User: The target is a retroviral aspartyl protease from Chloroflexota.

Target sequence: MGTVYQTIEVGSLQGGAMIELETIVDTGAADSVMPSGVLAELGILPVEEISCTLADGSTVDWGYGSAMIRIDGRQWPCPVIFGPDDLESYLLGATTLEIFKLTVDPVNNQLRPVTTSRLGWGGSV

Starting minibinder: SRLRRRLIDLLREFIRRHSKEMMRASSEHRQIFVYVLIILSMLANGIDDPDALAEIASALDEAVDEDPDLDRDVRSELRSILRELGDLLDADDD

Predicted structure:
């Protein structure tokens, strides 16, 4: 399975302009990660801090909050980790996929709707 | 409003105290944590969408009720938060 990319729109929960971001779908990551500066320019600020464990076993405290995420015309508030400004890739994590009831199609390297999801996160998303 | 501010404080305290445990939790515990974060984010940002808040509150209530392994103190905190949220939604439903 190759790398799965997904273009999303991200904006403030208060409304206003949204921007398009190309993300890498990472089902191994629980939360989406985006650069703090990009989120701040949209008026998206953390509401708390969360401890993150890095690949080398060390821990850091990063901001944690929610952004309005729109995928294919549907939008819902999603958690987001405020990563460093020099992030090379924006990650779309498993929580957001579950909210939008999406799964990876490994044949086509794209997201597709979960065909049997009757209940899930995000309500009518 | 005074109810909104108190609820924001309760939600922030919950996340601060329980984030480490909830990040390691099963998918059921993680859903609870995520719902709390979304409610906090909506309230802290002044979002006035009672239908969306009610929907998420209902999902949180169900997740708490259906999780037999949830720590007793955490369950008690969440039920208190849900009662306060219900009070907020009832006050706005005029």
């Amino acid at each position: 399975m190759g790398t799965v990319y997904q273009t999303i729109e991200v904006g403030s929960l208060q409304g206003g302009a949204m921007i398009e971001l190309e993300t890498i779908v990472d089902t191994g990551a629980a939360d989406s990660v985006m650069p703090s500066g990009v989120l701040a320019e949209l008026g998206i600020l953390p509401v708390e801090e969360i401890s993150c464990t890095l690949a080398d076993g060390s821990t850091v405290d990063w901001g944690y909050g929610s952004a309005m995420i729109r995928i294919d015309g549907r939008q819902w508030p999603c958690p987001v980790i405020f990563g460093p400004d020099d992030l090379e890739s924006y990650l779309l994590g498993a929580t957001t996929l579950e909210i939008f009831k999406l799964t990876v199609d490994p044949v086509n390297n794209q997201l597709r709707p979960v065909t049997t999801s009757r209940l899930g996160w995000g309500g009518s998303v | 409003s005074r109810l909104r501010r108190r609820l924001i404080d309760l939600l922030r305290e919950f996340i601060r105290r329980h984030s480490k445990e909830m990040m390691r939790a099963s998918s059921e515990h993680r859903q609870i944590f995520v719902y709390v974060l979304i409610i906090l984010s909506m309230l802290a940002n002044g979002i006035d969408d009672p239908d969306a808040l009610a929907e998420i509150a209902s999902a949180l209530d169900e997740a708490v009720d259906e999780d037999p392994d949830l720590d007793r103190d955490v369950r008690s905190e969440l039920r208190s938060i849900l009662r306060e949220l219900g009070d907020l939604l009832d006050a706005d439903d005029d």

All structures and binding outcomes here come from computed predictions of the interface, not from measurements.

The first trial is Arg30Leu, in the binder's second helix, where the arginine rests against the target's Ala30. What happens?

Model: Predicted affinity decreases sharply, and the binder has no reliable placement. Leucine is shorter and uncharged, so the site may need arginine's reach or its charge. The starting design remains the parent, the best so far on which each edit is made.

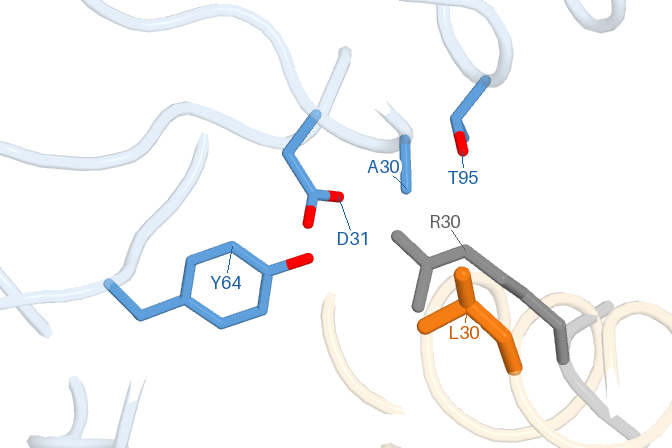
Arg30Leu beside target Ala30, Asp31, Tyr64 and Thr95, with the old side chain gray, the new one orange and target residues blue. Dashes in these pictures mark polar contacts in a single prediction; the text goes by what most predictions agree on, which may be fewer bonds.

User: What about Ser27Lys, Ser41Glu, Ile47Leu and Ile56Leu together? Ser27 grazes the target's Trp121, Ser41 hydrogen-bonds to its Ser66, Ile47 lies against its Leu13 and Gln14, and Ile56 has no lasting contact.

Model: This variant scores far below the parent and is dropped. No dependable complex emerges. Replacing the small, hydrogen-bonding Ser41 with glutamate is a plausible cause, but the four edits cannot be separated.

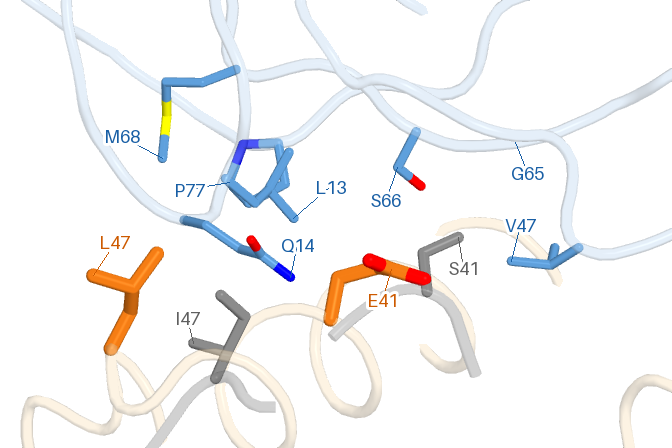
Ser41Glu and Ile47Leu near target Leu13, Gln14, Val47 and Ser66.

User: And Arg30Lys, at the position touching the target's Ala30?

Model: Predicted affinity is essentially unchanged, so the parent keeps arginine. The lysine forms a salt bridge with the target's Glu98. Since lysine is tolerated and leucine is not, a long, positively charged side chain seems to be what matters.

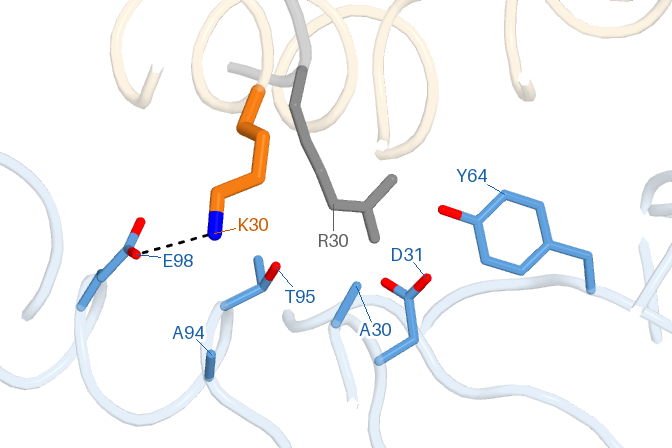
Arg30Lys with target Ala30, Asp31, Thr95 and Glu98.

User: Ser41, in the second helix, hydrogen-bonds to both the backbone and the side chain of the target's Ser66. How does Ser41Lys fare?

Model: It is predicted to destabilize the complex severely, and serine stays. The binding arrangement becomes uncertain. Lysine probably cannot fit where the helix lies so close to the target's strand, and it lacks the hydroxyl for those short-range bonds.

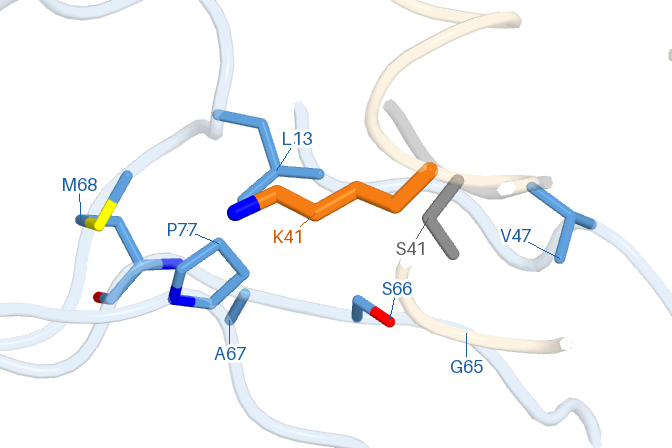
Ser41Lys laid onto the parent's pose, near target Leu13, Val47, Gly65 and Ser66.

User: What does Arg30Ile do in place of the arginine against the target's Ala30?

Model: It makes a much poorer predicted binder, with no trustworthy pose, and is set aside. Like leucine, isoleucine offers no charge to the target's nearby acidic residues, which likely explains the loss.

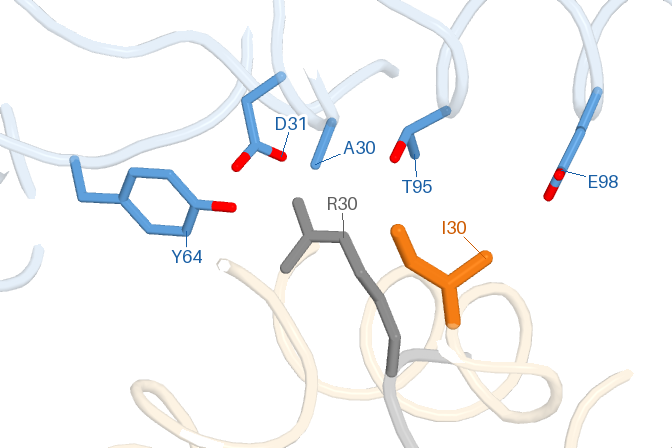
Arg30Ile with target Ala30, Asp31, Tyr64 and Glu98.

User: Leu37, midway along the second helix, sits against the target's Tyr64, Gly65 and Pro79. What about Leu37Lys?

Model: Predicted affinity decreases, so leucine is kept. The binder shifts, and the lysine forms a salt bridge with the target's Asp31, still touching Tyr64 and Pro79 but leaving Gly65. The binder's Ile38 also reaches Pro79. The new ion pair apparently does not repay putting a charge on this largely nonpolar patch.

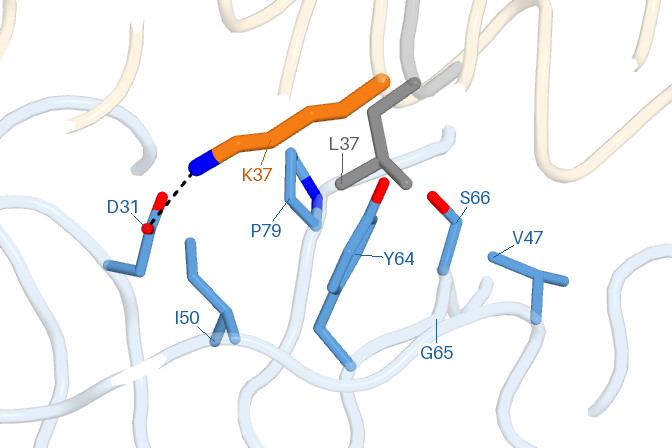
Leu37Lys among target Asp31, Tyr64, Gly65 and Pro79.

User: Its neighbor Ile38 touches the target's Pro77. How does Ile38Val compare?

Model: It scores about level with the parent and is not adopted. Valine keeps the Pro77 contact, suggesting that isoleucine's extra carbon contributes little.

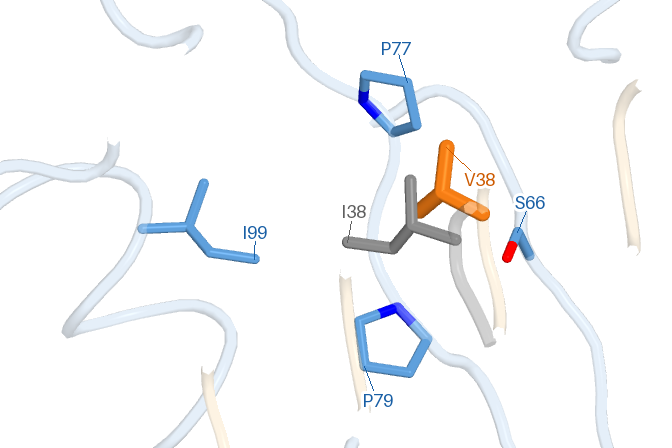
Ile38Val near target Ser66, Pro77, Pro79 and Ile99.

User: What if Arg30Tyr puts an aromatic ring where arginine meets the target's Ala30?

Model: The variant scores far below the parent, which stays, and the prediction cannot place it with confidence. Neither bulk nor a polar hydroxyl appears to substitute for the positive charge.

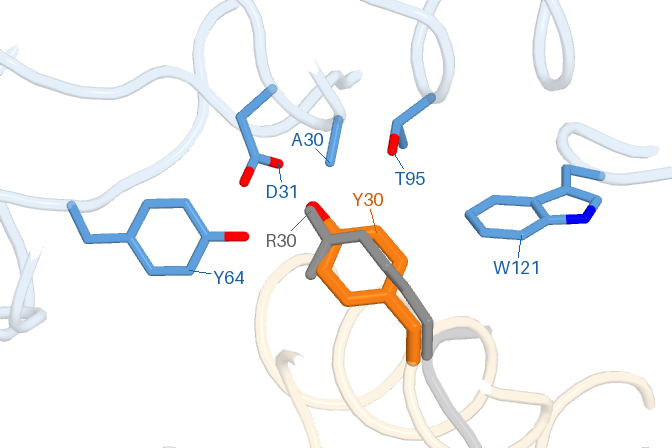
Arg30Tyr laid onto the parent's pose, near target Ala30, Asp31, Tyr64 and Thr95.

User: And Ile38Thr, again at the residue lying on the target's Pro77?

Model: Predicted affinity increases, and this becomes the parent. Threonine keeps Pro77, adds contact with the target's Leu13 and hydrogen-bonds to its Ser66, while the binder's Ser41 gives up its bond to that side chain. Binder residues Ser27, Val34 and Met42 gain contacts with target Glu98, Ile99 and Leu13, respectively. Valine has nearly the same shape and brings no gain, so the hydroxyl is the likely reason.

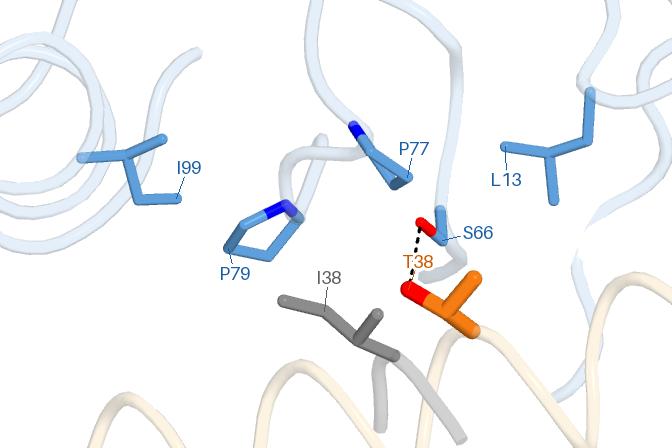
Ile38Thr with target Leu13, Ser66, Pro77 and Pro79.

User: Ser41 still touches the target's Ser66 and hydrogen-bonds to its backbone. What comes of Ser41Thr?

Model: This edit is predicted to stabilize the complex and joins Thr38 in the parent. Threonine preserves the backbone bond and adds packing against the target's Leu13 and Val47. Its extra methyl group probably fills a small nonpolar space while the hydroxyl keeps its partner.

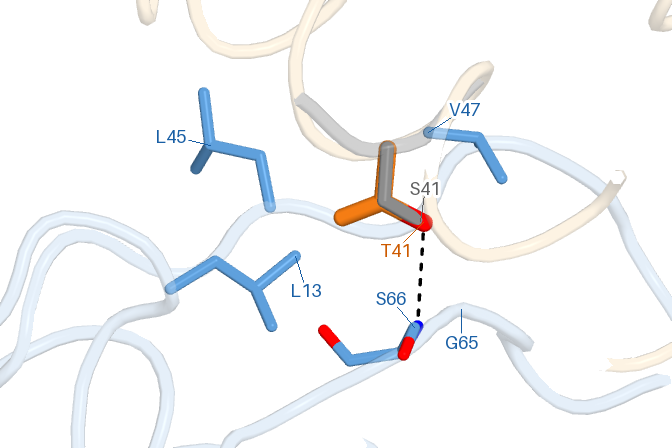
Ser41Thr with target Leu13, Leu45, Val47 and Ser66.

User: The next trial combines Arg30Gln, Val34Ala, Leu40His and Ile47Leu. In this parent, Arg30 forms a salt bridge with the target's Glu98. Val34 touches target Pro79 and Ile99, Leu40 touches Val47, and Ile47 touches Leu13 and Gln14. What is the result?

Model: Predicted affinity decreases steeply, and none of the edits is kept. The binder sits differently: Gln30 only brushes the target's Ala30, Ala34 meets its Ala30 and Thr95, His40 hydrogen-bonds to its Tyr64, and Leu47 moves to its Pro77. Losing the charge at binder position 30 fits the earlier pattern, though any of the four could contribute.

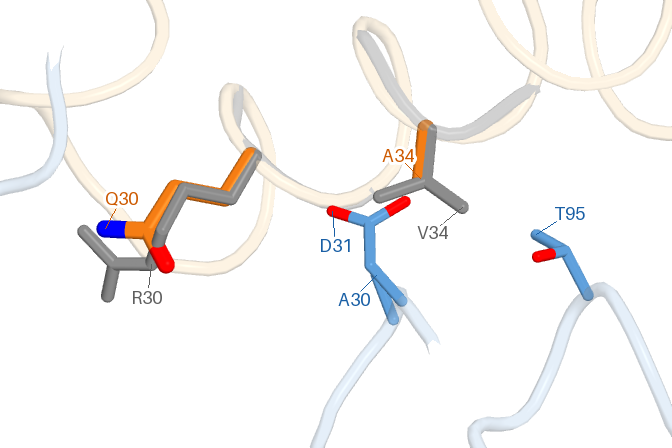
Val34Ala and Arg30Gln near target Ala30, Asp31 and Thr95, with the parent laid onto the new pose.

User: Met42, toward the end of the second helix, lies against the target's Leu13. How about Met42Tyr?

Model: The result is a poorer predicted binder, so methionine stays. Tyrosine still touches Leu13, and the binder's Ala44 gains the target's Val47. However, Thr38 loses Leu13, and the binder's Asn45 loses its packing and backbone hydrogen bond with the target's Leu45. The rigid ring may disturb how this end of the helix settles.

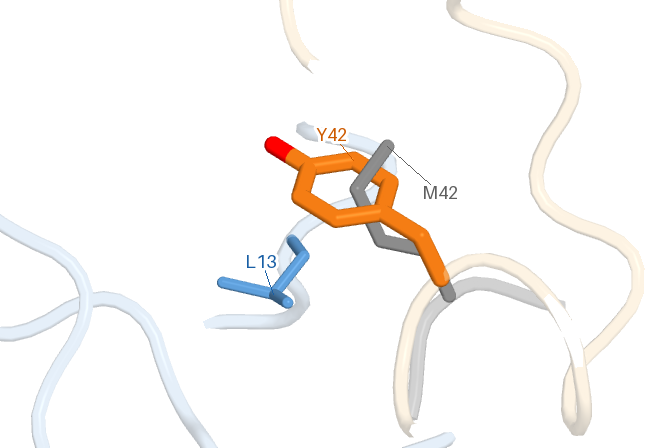
Met42Tyr beside target Leu13.

User: What about Met23Lys, Arg30Met, Leu37Tyr and Leu40Phe? On the target, Met23 currently touches Thr95, Arg30 pairs with Glu98, Leu37 covers Tyr64, Gly65 and Pro79, and Leu40 meets Val47.

Model: Together they are predicted to destabilize the complex greatly, and the parent stands. In a different pose, Lys23 bonds to the target's Asp31 and Tyr64. Tyr37 hydrogen-bonds to target Ser66 and the Cys78 backbone while touching Pro79 and Ile99. Met30 has only a glancing contact with the target, and Phe40 has no persistent one. The lost charge and two bulkier rings are all suspects, and the new bonds evidently do not compensate.

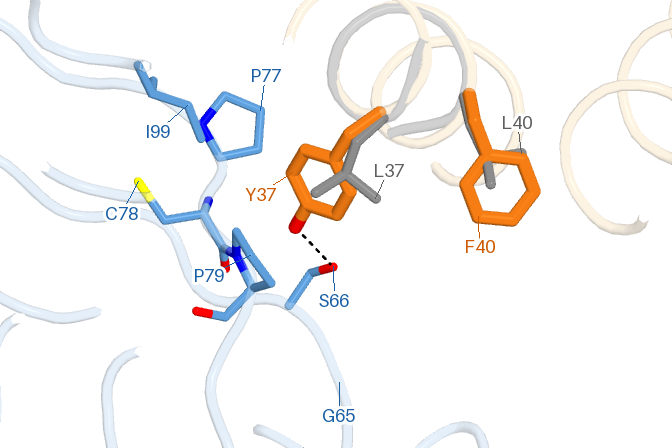
Leu37Tyr and Leu40Phe near target Ser66, Cys78, Pro79 and Ile99, with the parent laid onto the new pose.

User: Thr41 nestles among the target's Leu13, Val47 and Ser66, hydrogen-bonding to the Ser66 backbone. What does Thr41Ile do?

Model: Predicted affinity decreases drastically, leaving no credible pose, so threonine is retained. Isoleucine is branched like threonine, but larger and without a hydroxyl. Taken with serine and lysine, this suggests that the site needs a small hydrogen-bonding residue.

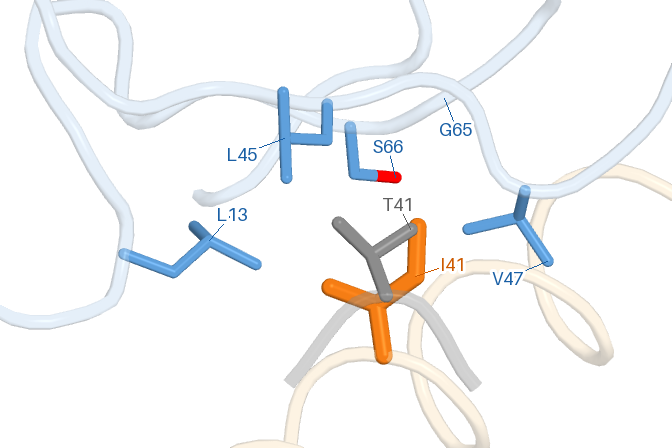
Thr41Ile with target Leu13, Val47, Gly65 and Ser66.

User: Now take Val34Ala, Ile39Leu, Met42Tyr and Ala57Val. Val34 touches the target's Pro79 and Ile99, and Met42 its Leu13. Ile39 in the second helix and Ala57 in the third make no regular contact. How does the set do?

Model: It scores above the parent, and all four edits are carried forward. Ala34 keeps only Pro79, Tyr42 stays on Leu13, and Leu39 and Val57 still lack steady contacts. The binder's Arg12 gains a salt bridge with target Glu48, while its Ser27 and Arg30 gain hydrogen bonds to Glu98 and Thr95, respectively. The Thr38 and Asn45 contacts lost with Met42Tyr alone are lost again.

The smaller alanine might let the helix settle closer, but no single edit can be credited. Met42Tyr is unfavorable alone and Val34Ala also appears in a much lower-scoring set, so context seems to matter.

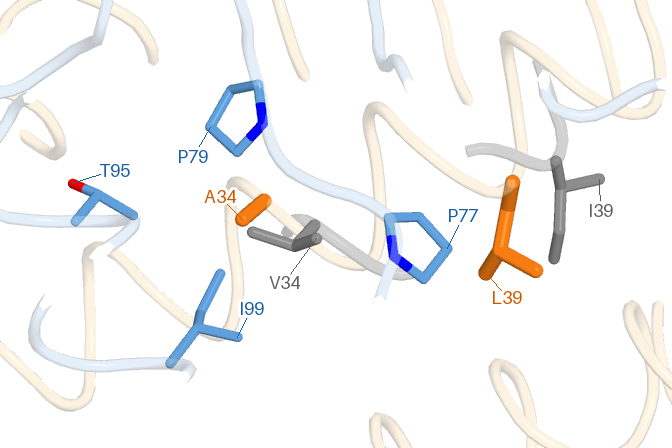
Val34Ala and Ile39Leu near target Pro77, Pro79, Thr95 and Ile99.

User: Arg6, in the first helix, has no consistent contact with the target. What happens with Arg6Glu?

Model: Predicted affinity holds about steady, and the parent is unchanged. The glutamate also stays clear of the target, which probably explains why reversing the charge matters so little. The binder's Gln31 picks up a contact with target Glu98, to no evident benefit.

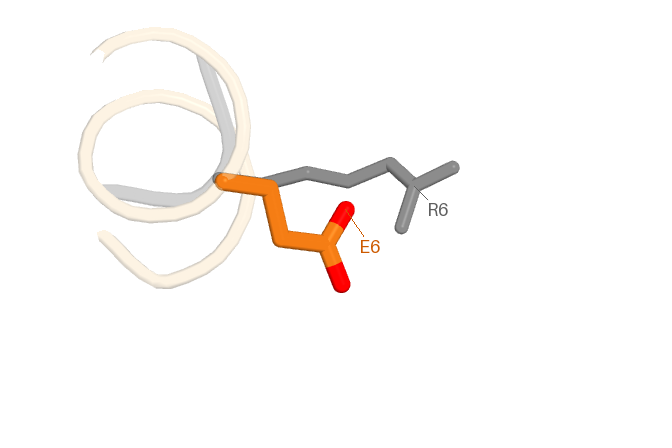
Arg6Glu, with no target residue close enough to be drawn.

User: And Ile15Ser, Ser27Glu, Phe33Leu and Ala44Ile? Ile15 skims the target's Glu48, Ser27 hydrogen-bonds to its Glu98, Phe33 rests on its Tyr64, and Ala44 on its Val47.

Model: This is a far poorer predicted binder, with no well-defined placement, and it is discarded. Glu27 could repel the target's Glu98, Leu33 gives up aromatic packing, and Ile44 may crowd Val47. Which of these matters is unresolved.

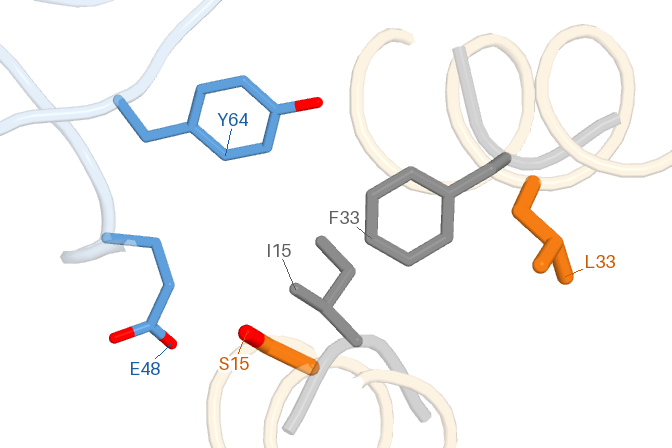
Ile15Ser and Phe33Leu laid onto the parent's pose, near target Glu48 and Tyr64.

User: Which design is best overall?

Model: The one carrying Val34Ala, Ile38Thr, Ile39Leu, Ser41Thr, Met42Tyr and Ala57Val. It scores far above the starting design, and its interface is predicted with confidence.

Its sequence is: SRLRRRLIDLLREFIRRHSKEMMRASSEHRQIFAYVLTLLTYLANGIDDPDALAEIVSALDEAVDEDPDLDRDVRSELRSILRELGDLLDADDD

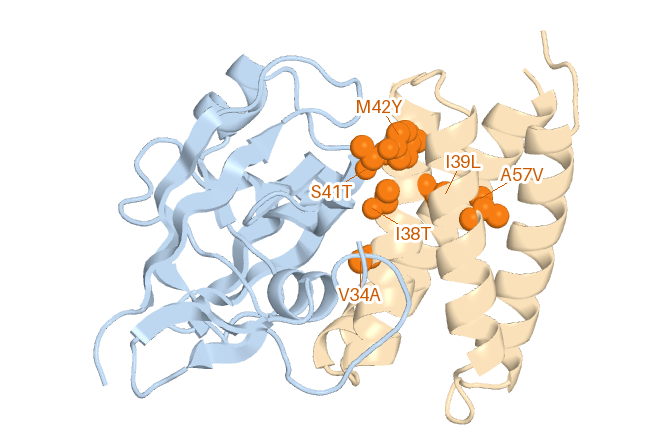
The whole final complex, with the target pale blue, the binder pale orange and side chains that differ from the start as orange spheres.

User: What does this target want from a binder?

Model: The predictions favor a helix lying along the target's strand from Tyr64 to Ser66, with small hydroxyl-bearing residues at binder positions 38 and 41. Threonine does best of those tried at both, hydrogen-bonding to Ser66 while packing against target Pro77 from position 38, and Leu13 and Val47 from position 41. Binder position 30 favors arginine or lysine within reach of the target's Glu98, and position 37 prefers leucine to lysine over target Tyr64, Gly65 and Pro79.

Other modelled contacts are less directly tested. The binder's Arg12 and Arg16 pair with target Glu48, Ser27 bonds to Glu98, and Phe33 lies on Tyr64. Binder Leu40 and Ala44 cover target Val47, while Ile47 meets Leu13 and Gln14. Ala34 and Tyr42 are supported only as part of their combination.

The predictions argue against removing the positive charge at binder position 30, putting lysine into the nonpolar contact at 37, or placing a large side chain without a hydroxyl at 41.